Side-chain replacements in an antibody Fv against chorismate mutase

The target is a chorismate mutase from Actinomycetes, an enzyme that converts chorismate to prephenate on the route to aromatic amino acids. The site is a mostly helical surface that mixes acidic side chains with hydrophobic and neutral polar ones.

Target sequence: MTAPATQPAPTDSATDPTDPTGHIADLRERIDEIDTALIELWQERAALSHQVGAARLAGGGTRLVLAREREILDRYRAVLGSDGTQLGLLVLRAGRGPL

Starting Fv: VH: QVQLVQSGAEVKKPGASVKVSCKASGYSSTSASINWVRQAPRQGLEWMGMIYQLIGLTRYAQKFKDRVTMTRDTSTSTVYMELSSLRSEDTAVYYCARPYRPKQPYSGLAYWGQGTLVTVSS VL: DIVMTQTPLSLSVTPGQPASISCRSSESLLNNNGKNLLYWYLHKPGQPPQLLIYLASNRASGVPDRFSGSGSGTDFTLKISRVEAEDVGVYYCMQGLLFPSTFGGGTKVEIK

The predicted pose of the binder on its target:
Amino acid sequence: MTAPATQPAPTDSATDPTDPTGHIADLRERIDEIDTALIELWQERAALSHQVGAARLAGGGTRLVLAREREILDRYRAVLGSDGTQLGLLVLRAGRGPL
Amino acid sequence: QVQLVQSGAEVKKPGASVKVSCKASGYSSTSASINWVRQAPRQGLEWMGMIYQLIGLTRYAQKFKDRVTMTRDTSTSTVYMELSSLRSEDTAVYYCARPYRPKQPYSGLAYWGQGTLVTVSS
Amino acid sequence: DIVMTQTPLSLSVTPGQPASISCRSSESLLNNNGKNLLYWYLHKPGQPPQLLIYLASNRASGVPDRFSGSGSGTDFTLKISRVEAEDVGVYYCMQGLLFPSTFGGGTKVEIK
Repeated sequence: MTAPATQPAPTDSATDPTDPTGHIADLRERIDEIDTALIELWQERAALSHQVGAARLAGGGTRLVLAREREILDRYRAVLGSDGTQLGLLVLRAGRGPL
Repeated sequence: QVQLVQSGAEVKKPGASVKVSCKASGYSSTSASINWVRQAPRQGLEWMGMIYQLIGLTRYAQKFKDRVTMTRDTSTSTVYMELSSLRSEDTAVYYCARPYRPKQPYSGLAYWGQGTLVTVSS
Repeated sequence: DIVMTQTPLSLSVTPGQPASISCRSSESLLNNNGKNLLYWYLHKPGQPPQLLIYLASNRASGVPDRFSGSGSGTDFTLKISRVEAEDVGVYYCMQGLLFPSTFGGGTKVEIK
């Protein structure tokens, strides 16, 4: 069964913010939530891209994917620089799946 | 012992607003996203939107986007859902719900509040 | 939005007999990791909804083993091997693949 693994007793949700150890833990929880949100958005983007691809094929679509993909890459690079190009290539790959 | 406790029932006139609270306690009470689901009389369940409590990011279903606002107060582990420009079709039981674990988003909505009846009548 | 269609709309079941509920989605719910983002809930009178099954086939904590989920892609099934009086309520499937999450129309299960 895929039931969640046993966890230790619940920990306190609030710590002394002037304690460096507690402050780091608080920051990590916010980063973890950001990561959760990023993962969920990534998966949704991939699913939407598959849906678009399916709709194009059903309508007898053309291969205009390259122009759209360049537009997406340009957006990522404009904001995030070369890291954005790398990220853009990864999200485009996730949206294509196996061809 | 995760628990979600909602504010009490409300009666509103068309055109008014309602603000429903959802106070979370127990494991990861401030780090779990809070989702809002409603059920109108003789209707099914309808997902309205969600909020990530720590970062405050919200996502609303398009149907509600212009009328719903979700906010949070992390110091009290409380989330609020405000629905404006109420109509009779907004009469429903409103539920808050959260996933089993904050870091496992695919685990489904395992914990639910008791529900808040909002009645909109002239 | 992904449309979720449940059949039947209602079931009247003799206690101890099996029940089967179908859920069909307008789009595949299979993600890139091979997971089906399909969930089953039971809404009993006077109670909030209860998660029964996540990821199409996994029972949530505390859910009896008489409940099982199956299916992939667009077609999913919830089975109750032996219906008990406590199983009365409305069953909903839900997809979690695309925003906004959407529920099926519900299947009311009653004891004959």

Every structure and outcome here comes from computation, not from measurement. Antibody residues are labelled HC (heavy chain) or LC (light chain), and unlabelled residues belong to the target. Numbering is sequential along each chain and follows no antibody scheme.

In the starting model, CDR-H2 lies along the helix from Glu29 to Glu44, and CDR-H3 reaches Asp32, Thr36, Glu40 and Gln43. CDR-L3 sits further along, at Glu44, Ala47 and Leu48. Each step is made on the best design so far and compared with it.

1. HC L54I + LC N32Y. HC Leu54 in CDR-H2 rests against Glu29, Arg30 and Glu33, with a backbone hydrogen bond to Glu33, while LC Asn32 in CDR-L1 bonds to the backbone of Ala94. Predicted affinity is about the same, so the starting design stays. HC Ile54 keeps the leucine's contacts, and LC Tyr32 trades Ala94 for packing and a hydrogen bond with Trp42. The Fv shifts, bringing LC Asn31 onto Gln43 and taking HC Tyr27 off Pro10. The gains and losses may simply cancel.

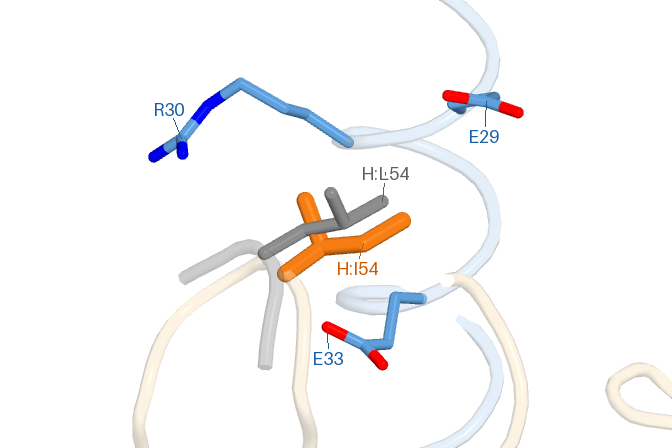
HC L54I with target Glu29, Arg30 and Glu33, showing the old side chain in gray, the new one in orange and the target residues in blue. In every panel, a dashed line is a polar contact in that particular model; the discussion ignores those that don't recur across predictions.

2. HC R101T. HC Arg101 is in CDR-H3 but has no consistent contact with the target. The replacement leaves predicted binding essentially unchanged and is not kept. HC Thr101 finds no steady partner either, although the Fv moves. Even against an acidic site, a positive charge probably adds little unless it is placed near a partner.

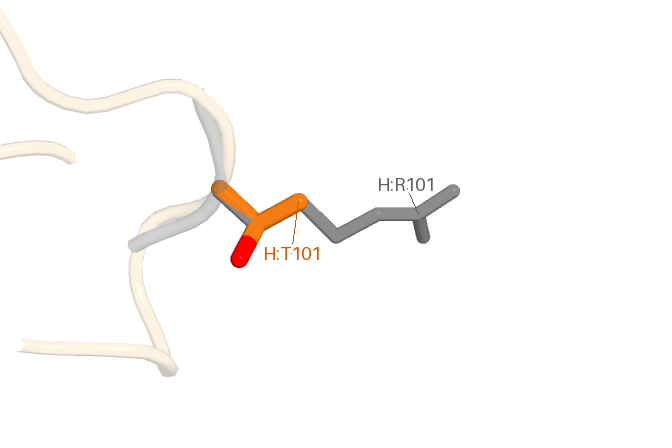
HC R101T, with the old binder laid onto the new pose and no target residue near enough to draw.

3. HC P105R. HC Pro105 in CDR-H3 lies against Thr36 and Glu40. The variant is predicted to bind more weakly and is dropped. It cannot be placed on the target reliably, so there are no new contacts to interpret. Arginine could in principle pair with Glu40, but the compact ring of proline and its restraint on the loop may matter more.

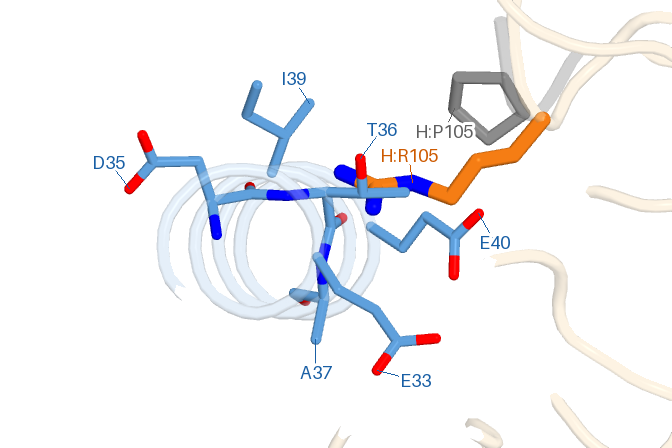
HC P105R laid onto the earlier design's pose, with target residues including Thr36, Ile39 and Glu40.

4. HC L54M. This returns to the CDR-H2 leucine that covers Glu29, Arg30 and Glu33. There is no real change in predicted affinity, and leucine stays. HC Met54 holds on to Arg30, Glu33 and the backbone hydrogen bond, but no longer packs against Glu29. In the shifted complex, HC Tyr27 also leaves Pro10. A flexible hydrophobic side chain appears to serve about as well here as a branched one.

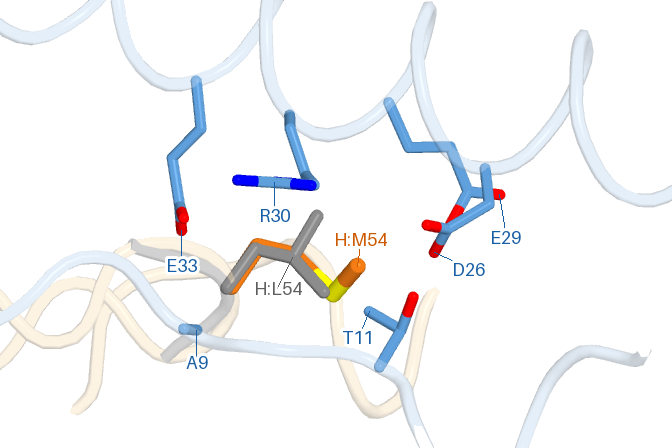
HC L54M near target residues including Glu29, Arg30 and Glu33, with the old binder laid onto the new pose.

5. HC Y106F. HC Tyr106 in CDR-H3 leans on Gln43, and the replacement removes only its hydroxyl. This is predicted to improve binding, and the variant becomes the best design so far. HC Phe106 spreads its contact across Ile39, Glu40 and Gln43. As the Fv resettles, LC Asn31 meets Gln43, while HC Tyr27 loses Pro10 and LC Phe99 loses its backbone hydrogen bond to Glu44. With no hydroxyl to satisfy, the ring probably sits more easily against Ile39 and the nonpolar stems of its neighbours.

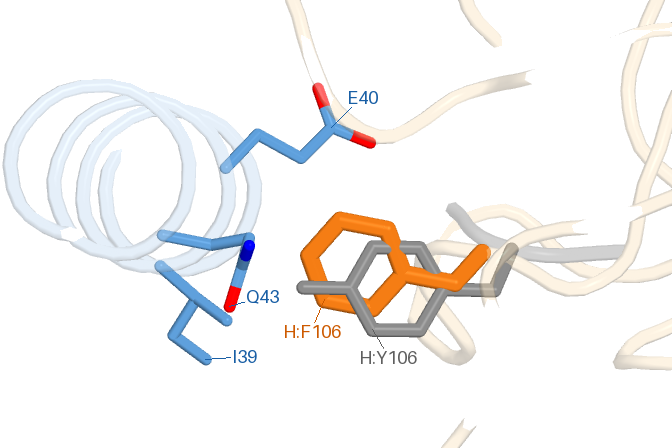
HC Y106F with target Ile39, Glu40 and Gln43.

6. HC Q53R + LC L98I. HC Gln53 in CDR-H2 makes a backbone hydrogen bond to Glu33, and LC Leu98 in CDR-L3 touches Ala47, Leu48 and Gln51. Predicted affinity is higher, and both replacements are carried forward. Each new residue has the same partners as before, and LC Phe99 regains its backbone bond to Glu44. Arginine may suit the acidic surroundings, or isoleucine may seat the light-chain loop better. The contacts do not reveal which replacement is responsible.

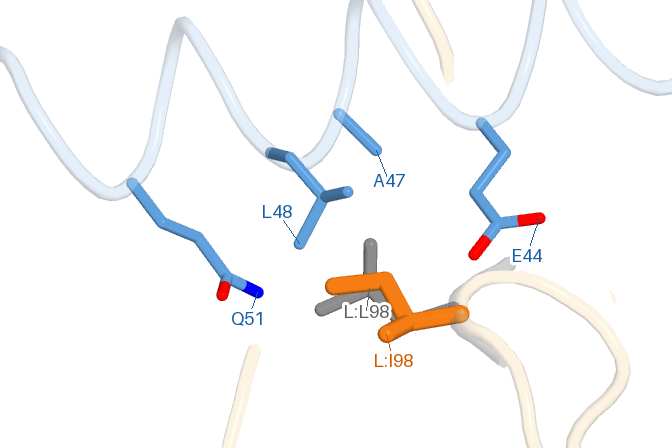
LC L98I with target Glu44, Ala47, Leu48 and Gln51.

7. HC M50E. HC Met50 in CDR-H2 only grazes Glu40. The variant is predicted to bind far more weakly, so methionine stays. HC Glu50 puts a negative charge close to that of Glu40, and the Fv shifts. CDR-H3 loses packing between HC Lys103 and Asp32, HC Pro105 and Ile39, and HC Phe106 and Glu40. Charge repulsion is the likely cause. A position with almost no contact can still be close enough for its charge to matter.

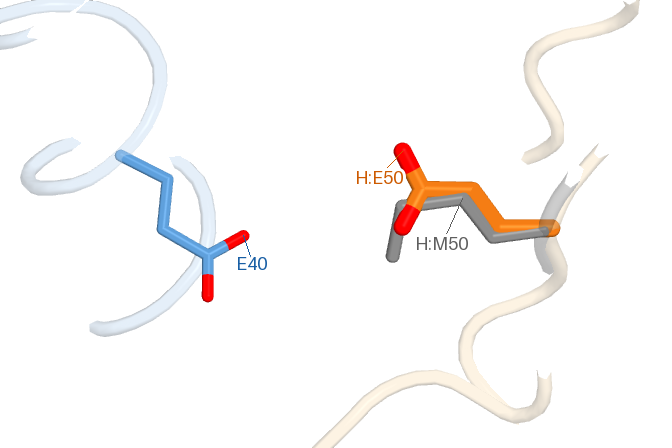
HC M50E with target Glu40.

8. HC K103Y. HC Lys103 in CDR-H3 lies against Asp32 and forms a salt bridge with it. The replacement is predicted to impair binding and is set aside. HC Tyr103 still touches Asp32 in an altered pose, but a neutral ring cannot make the ion pair. This suggests that the lysine's charge contributes something that packing alone does not replace.

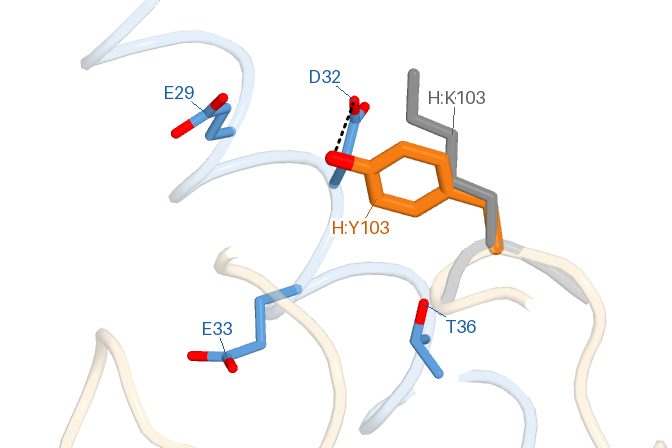
HC K103Y with target Glu29, Asp32, Glu33 and Thr36.

9. LC L97R. LC Leu97 in CDR-L3 sits on Ala47. Predicted affinity is much lower, and leucine is retained. LC Arg97 still reaches Ala47, but the Fv moves, LC Phe99 loses its backbone bond to Glu44, and LC Glu27 gains a hydrogen bond to Gln51. These modest changes do not fully explain so large a drop. One possibility is that a long, charged side chain is costly on a small nonpolar patch where it finds no salt bridge.

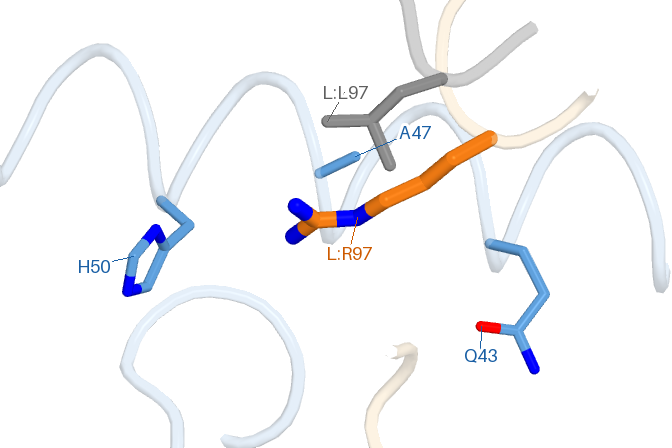
LC L97R with target Gln43, Ala47 and His50.

10. HC R53Y + HC F106Y. HC Arg53 has the backbone bond to Glu33, and HC Phe106 covers Ile39, Glu40 and Gln43. Together the replacements are predicted to impair binding severely, and neither is kept. HC Tyr53 preserves the backbone bond. HC Tyr106 hydrogen bonds to Gln43 but packs against that residue alone, and HC Pro105 loses Ile39. As in step 5, the hydroxyl seems to cost the ring its broader packing, though the tyrosine at HC position 53 may share in the loss.

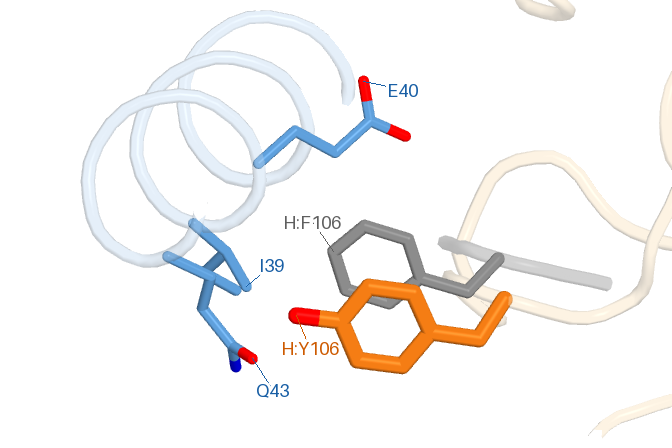
HC F106Y with target Ile39, Glu40 and Gln43.

11. HC I55M + LC N31Y. HC Ile55 in CDR-H2 contacts Ile34 and makes a backbone bond to Glu33, while LC Asn31 in CDR-L1 touches Gln43 and hydrogen bonds to it. This pair is predicted to bind much more weakly and is discarded. The modelled complex is too uncertain to yield contacts. Methionine might fit Ile34 less snugly, or tyrosine might be too bulky beside Gln43, but the two effects cannot be separated.

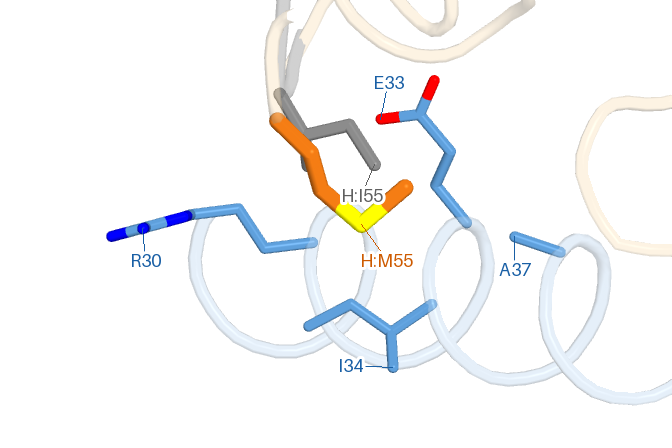
HC I55M with target Arg30, Glu33, Ile34 and Ala37.

12. HC R53H. The one steady contact of HC Arg53 is its backbone hydrogen bond to Glu33. Predicted binding holds level, and arginine remains. HC His53 makes the same bond, as is reasonable for an interaction through the main chain. Since histidine is mostly neutral, a full positive charge is probably not essential here.

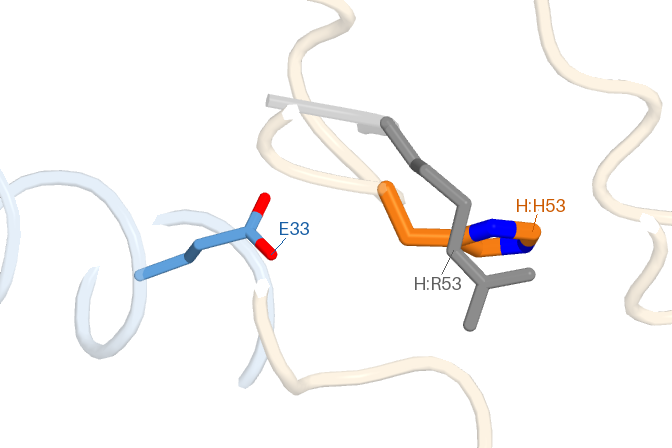
HC R53H with target Glu33.

13. HC T30Q + LC N32D. HC Thr30 in CDR-H1 hydrogen bonds to Glu29, and LC Asn32 to the backbone of Ala94. Predicted affinity is lower, so both original residues stay. The Fv shifts and both bonds disappear. HC Gln30 merely brushes Glu29, and LC Asp32 has only faint contact with Ala46, His50, Ala94, Gly97 and Pro98. Glutamine may be too long to reproduce the threonine's geometry, and aspartate lacks the amide that can donate to a backbone carbonyl. Either loss could account for the result.

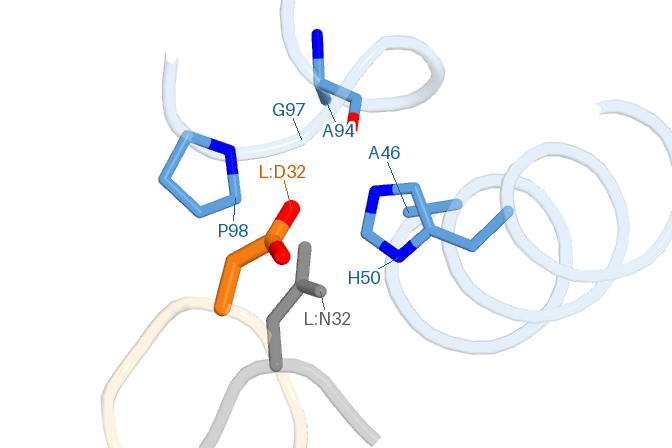
LC N32D with target Ala46, His50, Ala94, Gly97 and Pro98.

14. HC K103R + HC P105N. In CDR-H3, HC Lys103 pairs with Asp32, and HC Pro105 rests on Thr36, Ile39 and Glu40. The variant is predicted to bind more weakly and is not carried forward. HC Arg103 maintains the salt bridge, while HC Asn105 gains a hydrogen bond to Glu40 but gives up Thr36 and Ile39. Nearby, HC Pro102 loses a backbone bond to Thr36, and HC Phe106 comes off Glu40. Taken with step 3, this points toward the loss of proline, although a cost from the arginine is not excluded.

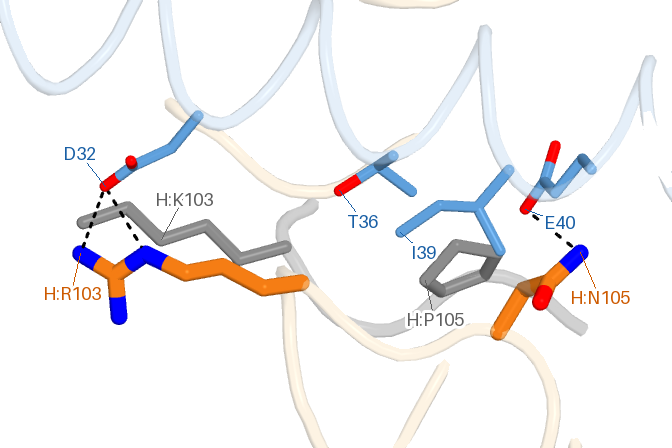
HC K103R + HC P105N with target Asp32, Thr36, Ile39 and Glu40.

15. HC L54F. HC Leu54 still lies over Glu29, Arg30 and Glu33, with its backbone bond to Glu33. The variant is predicted to bind about as tightly, leaving the best design so far unchanged. HC Phe54 packs against Arg30 and Glu33 and has backbone hydrogen bonds with both, but loses Glu29. With isoleucine and methionine also tolerated, this position seems indifferent to the exact shape of its hydrophobic side chain.

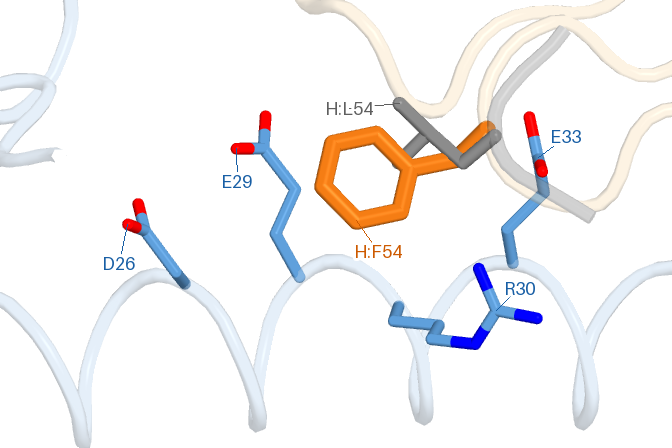
HC L54F with target Asp26, Glu29, Arg30 and Glu33.

16. HC A32G + LC F99K. HC Ala32 in CDR-H1 hardly reaches Glu33, and LC Phe99 in CDR-L3 makes a backbone bond to Glu44. The pair is predicted to bind more tightly and becomes the best design so far. HC Gly32 forms a backbone hydrogen bond to Glu33, and LC Lys99 adds packing against Glu44 to the existing bond. Glu29 also gains a hydrogen bond from HC Ser31 and a salt bridge with HC Lys103. Removing the methyl group may let CDR-H1 approach more closely, and lysine may suit the acidic Glu44 even without a modelled salt bridge. Neither replacement is tested alone.

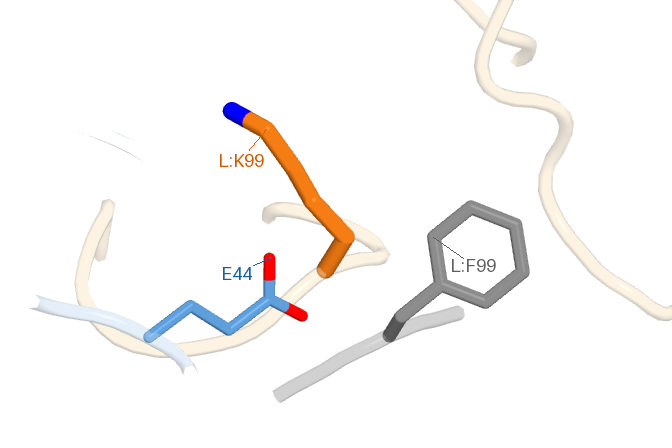
LC F99K with target Glu44.

17. HC R53S + HC P102S. HC Arg53 bonds to Glu33 through its backbone, and HC Pro102 in CDR-H3 now has only marginal contact with Thr36. Predicted affinity is little changed, and the pair is not adopted. HC Ser53 keeps the Glu33 bond and HC Ser102 makes a backbone bond to Thr36. However, HC Lys103 loses its salt bridge with Glu29 and HC Pro105 loses Ile39, which plausibly offsets the gain.

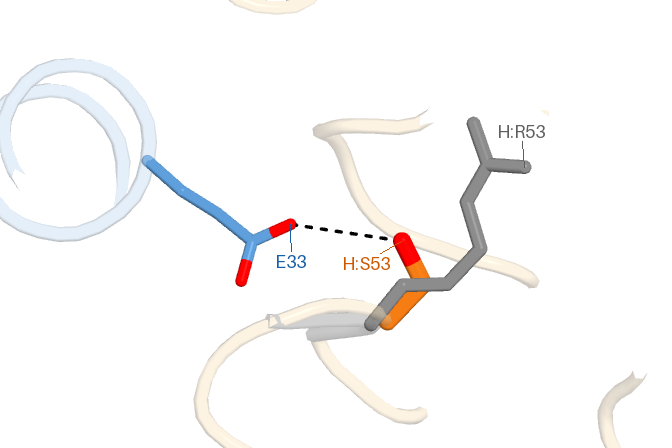
HC R53S with target Glu33, the old binder laid onto the new pose.

The best design overall is the one from step 16, carrying HC A32G + HC Q53R + HC Y106F + LC L98I + LC F99K. Its predicted affinity is far higher than that of the starting Fv, and its interface is modelled with confidence.

Final Fv: VH: QVQLVQSGAEVKKPGASVKVSCKASGYSSTSGSINWVRQAPRQGLEWMGMIYRLIGLTRYAQKFKDRVTMTRDTSTSTVYMELSSLRSEDTAVYYCARPYRPKQPFSGLAYWGQGTLVTVSS VL: DIVMTQTPLSLSVTPGQPASISCRSSESLLNNNGKNLLYWYLHKPGQPPQLLIYLASNRASGVPDRFSGSGSGTDFTLKISRVEAEDVGVYYCMQGLIKPSTFGGGTKVEIK

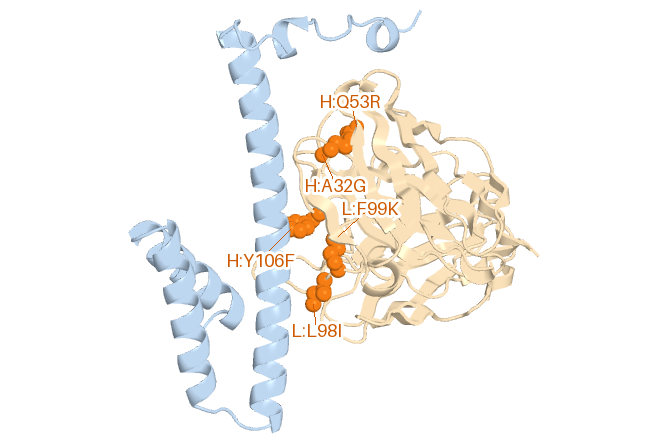
The whole final complex, with the target in pale blue, the binder in pale orange and the side chains that differ from the start as orange spheres.

The predictions favor a binder that meets this helix's acidic residues with hydrogen bonds and well-placed positive charges. Glu33 takes backbone bonds from HC Gly32 and HC positions 53 to 55. HC Lys103 pairs with Glu29 and Asp32, HC Tyr52 bonds to Glu40, and Glu44 is held by a salt bridge with HC Arg59 and a backbone bond from LC Lys99. Off the helix, LC Asn32 bonds to Ala94, and HC Tyr27 lies along Gln7 to Ala9.

Between these polar anchors, the models prefer nonpolar packing: HC Pro105 and HC Phe106 over Ile39 and Glu40, HC Ile55 on Ile34, and LC Leu97 and LC Ile98 around Ala47 and Leu48. There is more freedom at HC position 54, which accepts several hydrophobic residues, and at HC position 53, where histidine and serine appear tolerated.

The predictions argue against an acid at HC position 50, an arginine at LC position 97, a hydroxyl on the ring at HC position 106, and giving up either the charge of HC Lys103 or the ring of HC Pro105. In CDR-H3, variants that gain a side-chain hydrogen bond at the expense of packing on Ile39 are predicted to bind more weakly.